Researcher: The target is a DUF86 domain-containing protein from Parabacteroides.

Target sequence: MEYSSSHKKEIALGILKQIEDAILRLQERTVKIKCANDFLLTPEGMEKLDAACMLLIAIGESLKNIDKVTEKQLLITYPSIPWRNIMGIRDIIPTTILI

Starting minibinder: MKTKKERAKEIAEEFEKRFNKPSGPSSLKGFVDYFLFILAQGARYLSGEDPEEYVELPKSYQDEASEAAKEIREIREKLEQ

Folding the sequences together gives this model.
Amino acid sequence: MEYSSSHKKEIALGILKQIEDAILRLQERTVKIKCANDFLLTPEGMEKLDAACMLLIAIGESLKNIDKVTEKQLLITYPSIPWRNIMGIRDIIPTTILI
Amino acid sequence: MKTKKERAKEIAEEFEKRFNKPSGPSSLKGFVDYFLFILAQGARYLSGEDPEEYVELPKSYQDEASEAAKEIREIREKLEQ
């Protein structure tokens, strides 16, 4: 274990739990979504897409915080996941109103 | 001052630059790419262009979300050890 303290490990564990839980909550709210058009063609679908966008932004920010508290030593051990691309999604996702 | 159509086109092009095809075993990336694809289609619709009707989605959304959450949980459980 390359982390500097158990307090920082607990912070990283908490962030990972928050990400896991947020994905599962979005999944529950979207159980009836079957295709892209279910998100795009109704007001209810667009509300769910807005929630998904907020989740994606939160995930990217949370991953940056994990890198900070772990001194970039945790995420590098999972190289099959393109963490930097995921961290960058906040820069391209506007507010949920595209207009 | 850009028009709404010009802004929507720029947004679609930006998402498409970041849009990645599914690759490797990362379900979290697939989950992210699914929404980037949806957002690009929405922006193209707002710009007056035809959305890509024939682009297959990488996986069922429900399966992708479940596997993405599992991917995060496995990282957390390994760190906890």

Modeller: All structures and binding effects here are computed, not measured.

Researcher: What does F31Y/F35I/A65L do to the binder?

Modeller: Predicted binding is sharply reduced. In the binder's second helix, Y31 trades the target's I23, L55 and L56 for L26, and I35 loses target F39 and A52. In the third helix, L65 reaches beyond target Q27 to I23 and L26. The larger leucine may crowd position 31, but the mutations are not separated.

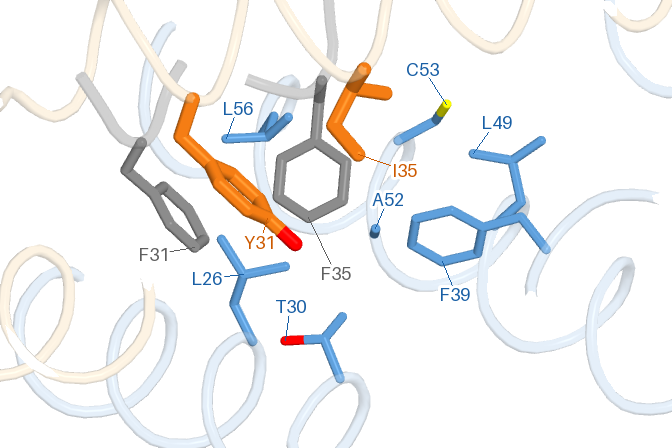
F35I and F31Y near target L26, F39 and L56, with old side chains gray, new ones orange and target residues blue. In every panel, a dashed line is a polar contact in that particular model; the discussion ignores those that don't recur across predictions.

Researcher: And F37Y/L39R/L79K?

Modeller: The modelled interaction gets much weaker, with no reliable placement of the binder. Position 37 had no steady contact, but L39 lay against target L49, C53 and I93, and L79 against target K9, L13 and L74. Charges plausibly suit these largely nonpolar patches poorly.

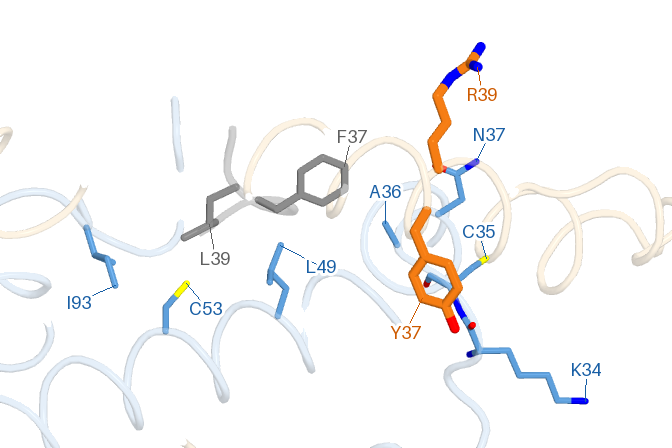
L39R and F37Y laid onto the earlier design's pose, near target N37, L49, C53 and I93.

Researcher: What about P25K/F31Y/L39N?

Modeller: Predicted binding is improved, and this becomes the running best. Loop position 25 still only grazes target S80, Y31 keeps target I23 and L56, and N39 gives up leucine's packing to skim target C53, I93 and P94. These contacts don't explain the gain, though tyrosine evidently can fit at 31.

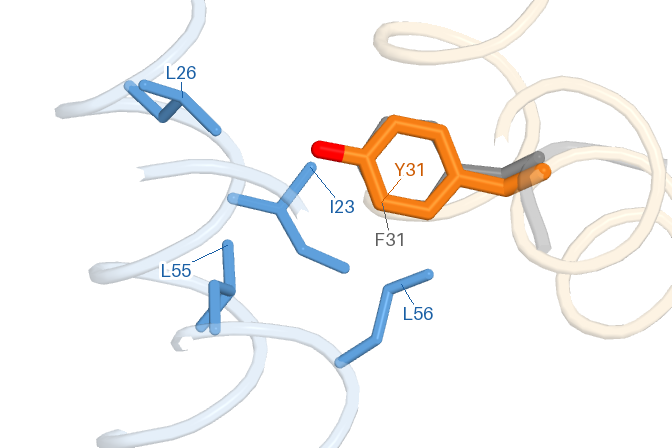
F31Y beside target I23, L26, L55 and L56.

Researcher: How does S26E/Y45W/I75V compare?

Modeller: It is predicted to bind worse than the running best. Loop residue 26 loses target I81, and W45 stays peripheral. In the third helix, the shorter V75 retains target Y78 and W83 but not L16. Either loss could matter.

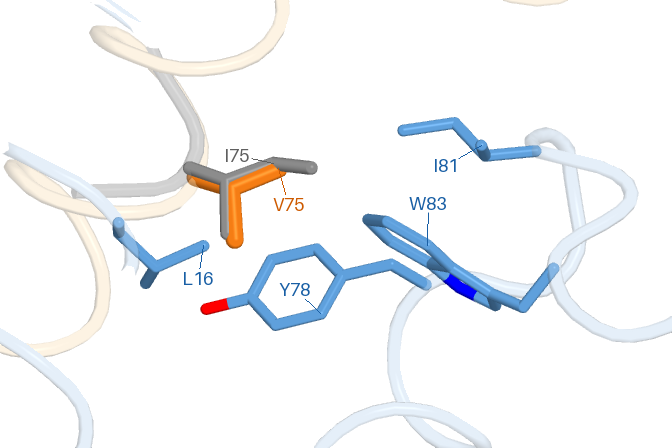
I75V among target L16, Y78, I81 and W83.

Researcher: What happens with I38V/A65L?

Modeller: The modelled interaction weakens greatly. I38 nestled among target A36, F39, L40 and L49, whereas valine keeps only F39. L65 adds target L26, while binder Y31 leaves target I23, again suggesting crowding.

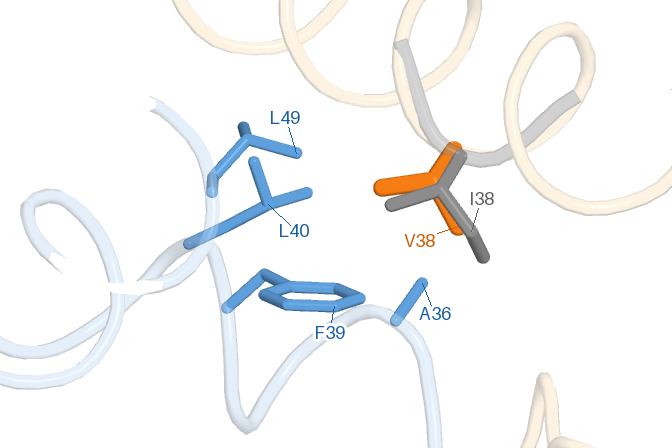
I38V beside target A36, F39, L40 and L49.

Researcher: And I11L/Y45L/E53G?

Modeller: Predicted binding is essentially unchanged, so the running best stays. In the first helix, residue 11 swaps target I97 for P94 and I99. L45 just brushes target L40, as tyrosine did, and loop position 53 has no steady partner either way. These margins seem tolerant.

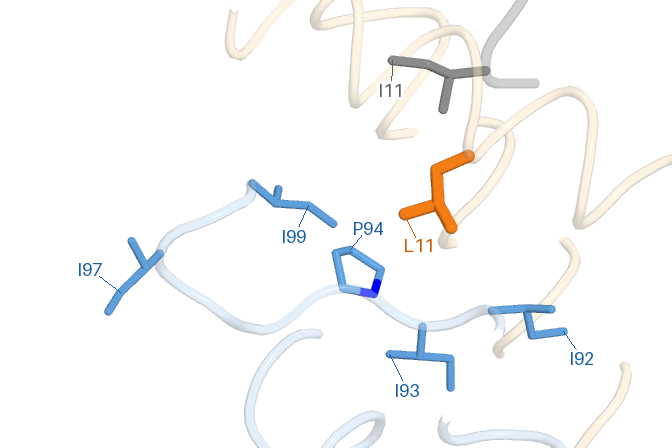
I11L near target P94, I97 and I99.

Researcher: What comes of V32R/I72L/E80P?

Modeller: This variant is predicted to bind much worse. R32 adds a hydrogen bond to the backbone of target N85, but brings charge against target I86 and I89. L72 loses target L16, and P80 loses target L13. Proline may also disturb the helix end, since binder L79 loses its backbone hydrogen bond to target K9.

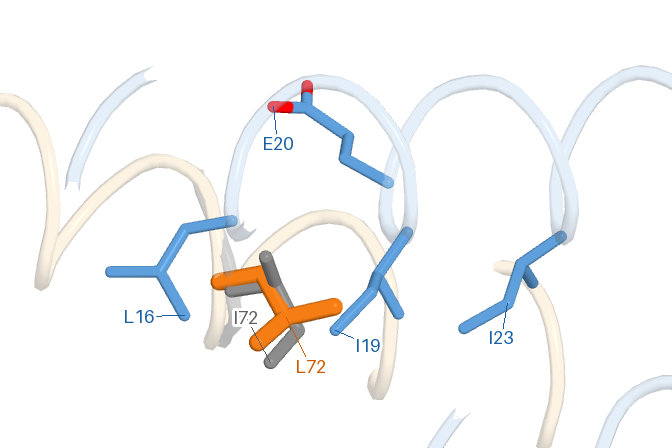
I72L beside target L16, I19, E20 and I23.

Researcher: How about V32I/I38V?

Modeller: Predicted binding is reduced. I32 adds target L56 to I86 and I89, and V38 keeps isoleucine's partners. However, binder Y31 loses target L56 and binder L36 loses target I92, so small size changes may unsettle neighbouring side chains.

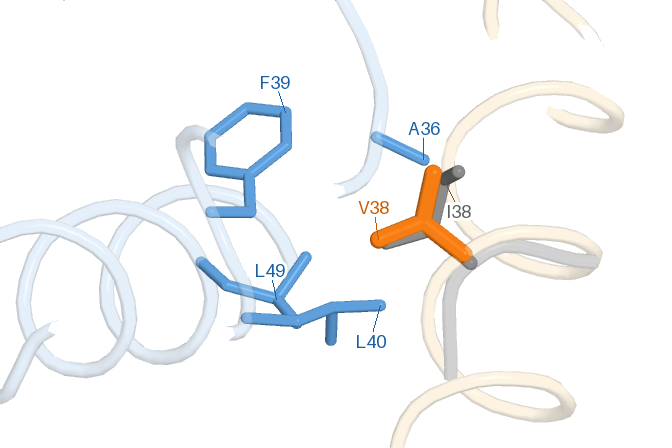
I38V among target A36, F39, L40 and L49.

Researcher: And S26R/E52M/E71K?

Modeller: Predicted binding falls steeply, and no dependable complex emerges. Binder S26 and E71 both touched target I81, while loop residue E52 only skimmed target N37. Bringing positive charges together around I81 might be unfavorable, though there are no new contacts to judge by.

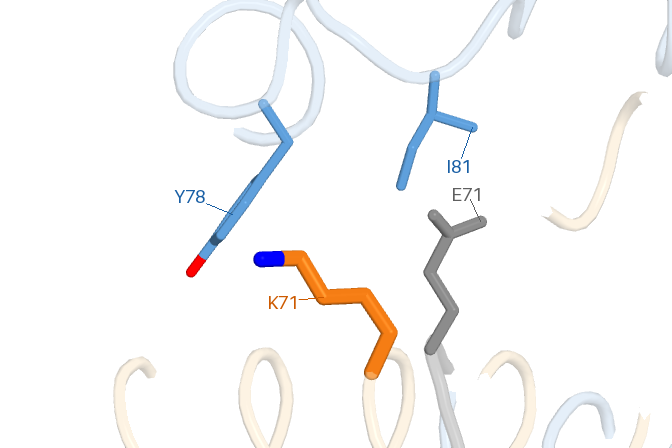
E71K near target Y78 and I81.

Researcher: What does R18Y/Y45W/A68F give?

Modeller: A much weaker modelled interaction. Y18 keeps target I92, and W45 has no steady contact. Where alanine only grazed target I23, F68 presses against I23 and I86, and binder Y31 loses target I23 and L56. The new ring probably competes for the tyrosine's space.

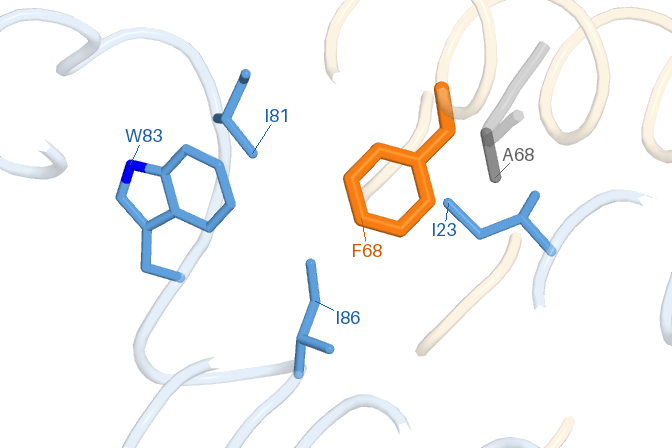
A68F near target I23, I81, W83 and I86.

Researcher: What about V32I/A65L?

Modeller: It is predicted to bind far worse. I32 keeps valine's partners, target I86 and I89. L65 extends to target L26, and binder Y31 loses target I23 and L56. The drop exceeds that of V32I/I38V, casting suspicion on L65.

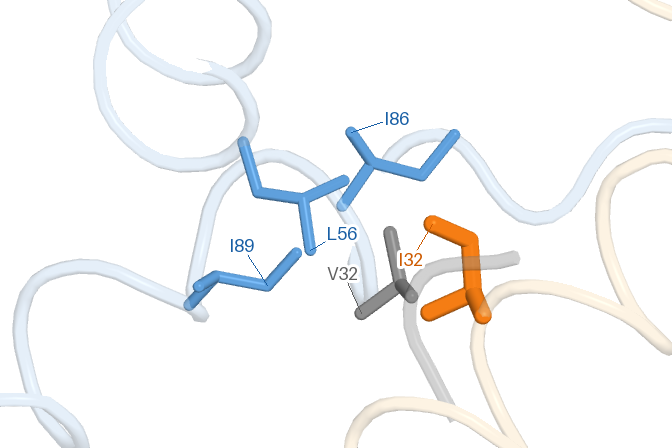
V32I beside target L56, I86 and I89.

Researcher: And A65L/E80H?

Modeller: Predicted binding is again greatly reduced. H80 loosens the contact with target L13, while L65 takes up target I23 and binder Y31 loses it. A65L never appears alone, but this recurring displacement suggests that position 65 needs to be small.

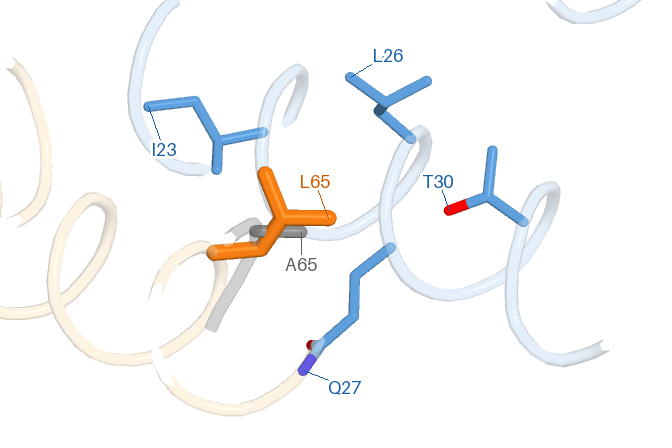
A65L beside target I23, L26, Q27 and T30.

Researcher: How does L28F/Y31R/L46R fare?

Modeller: The modelled interaction gets far weaker, leaving the binder's position uncertain. L28 met target I86, Y31 met target I23 and L56, and L46 met target M46. Added bulk and charge along this nonpolar face are plausible causes.

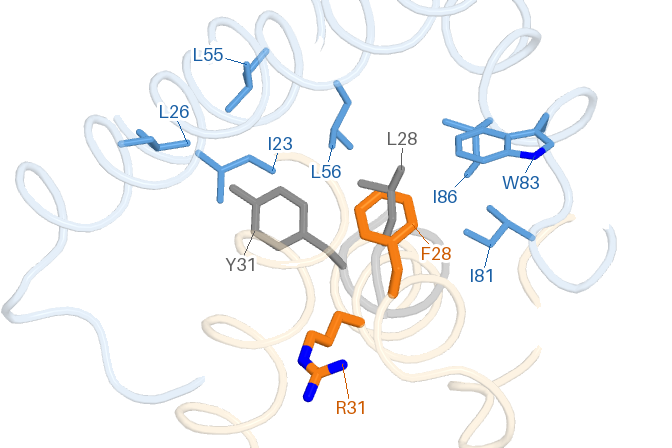
L28F and Y31R laid onto the earlier design's pose, near target I23, L56 and I86.

Researcher: What happens with F35I/Q41K/L79I?

Modeller: It is predicted to bind better and becomes the running best. I35 trades target F39 and L49 for C53 while keeping A52 and L56, and binder V32 and L36 now reach target L56 too. I79 adds target Y78, and K41 stays peripheral. Closer nonpolar packing may explain the gain, but no single mutation can take the credit.

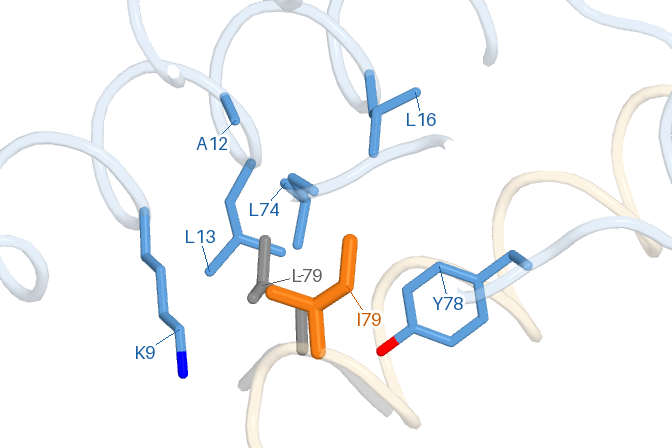
L79I among target K9, L13, L74 and Y78.

Researcher: And K4R/G42R?

Modeller: The modelled interaction gets stronger, making this the running best. Position 4 has no steady contact before or after. In the second helix, G42 scarcely reached target L40. R42 lays its long chain along target L40, M46 and L49, hydrogen-bonds to the M46 backbone and forms a salt bridge with target D50. It is the likelier contributor, since it matches both the nonpolar patch and the adjacent acid.

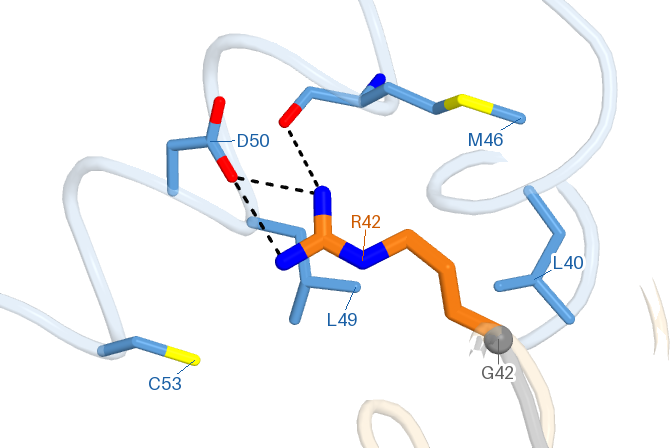
G42R beside target L40, M46, L49 and D50.

Researcher: What does Y31D/L36M/I75V do?

Modeller: Predicted binding drops heavily. D31 loses target I23 and L56, as might be expected of a short, charged side chain. M36 exchanges target I92 and I93 for I89, and V75 exchanges target I81 for W83, so the cost may be shared.

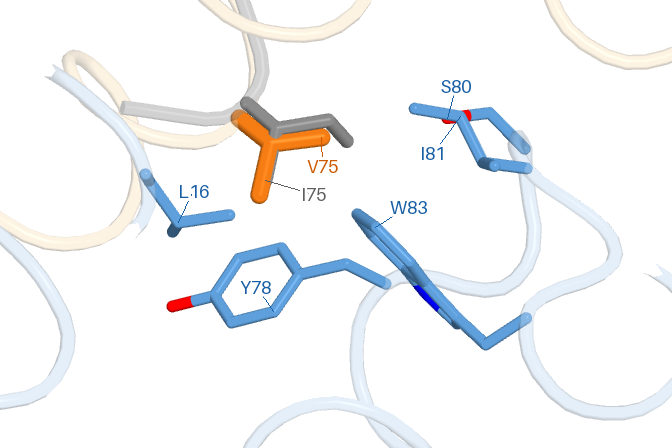
I75V near target Y78, I81 and W83.

Researcher: How about R42M/Y61M/E80S?

Modeller: This one is predicted to bind worse. M42 preserves arginine's nonpolar contacts but loses the hydrogen bond and salt bridge, which hints that they matter. However, M61 also loses target T30, and S80 hardly reaches target L13.

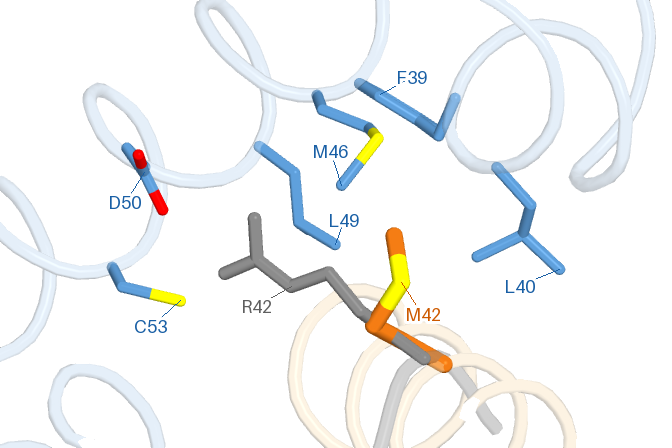
R42M beside target L40, M46, L49 and D50.

Researcher: And F15L/Y31R/R76Q?

Modeller: The modelled interaction becomes much weaker. L15 keeps target I92 and adds T96. R31 abandons target I23 and L56 for Q27. Q76 escapes the like charge of target K17, but replaces a salt bridge to target E20 with a hydrogen bond. Every variant with a charge at 31 fares badly, suggesting that losing the ring is costly.

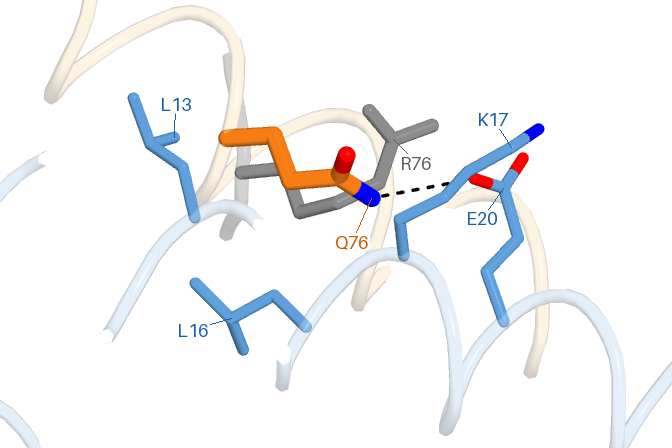
R76Q beside target L13, L16, K17 and E20.

Researcher: Which design is best overall?

Modeller: The one carrying K4R/P25K/F31Y/F35I/L39N/Q41K/G42R/L79I. It is predicted to bind far better than the start, with a confidently modelled interface.

Final sequence: MKTRKERAKEIAEEFEKRFNKPSGKSSLKGYVDYILFINAKRARYLSGEDPEEYVELPKSYQDEASEAAKEIREIREKIEQ

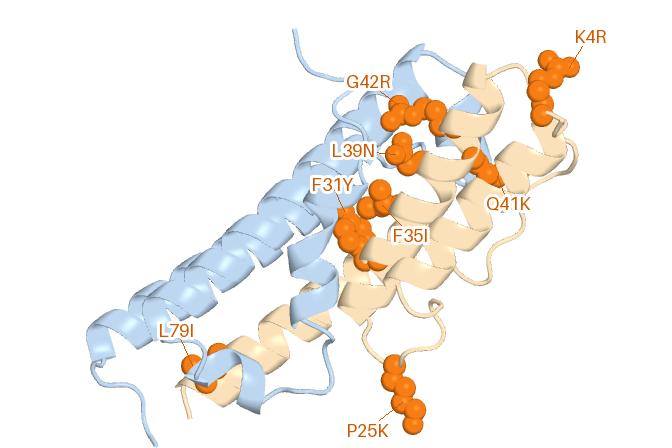
The final complex, with the target pale blue, the binder pale orange and side chains that differ from the start as orange spheres.

Researcher: What does this target want from a binder?

Modeller: The predictions favor a closely fitted nonpolar face, though mutations came in groups, so individual preferences are inferences. The binder's second helix needs an aromatic ring at 31 against target I23 and L56, with aliphatic side chains at 28, 32, 35, 36 and 38 covering the surface around target L49, L56, I86 and I92. In the third helix, isoleucines at 72, 75 and 79 suit the region around target L16, Y78 and L13.

Charge is favored where it has a partner, as with binder R42 at target D50 and binder R76 at target E20. The predictions argue against bulk at binder positions 65 and 68, charge at 31 or on the other nonpolar patches, shortening I38 or I75, and proline at 80.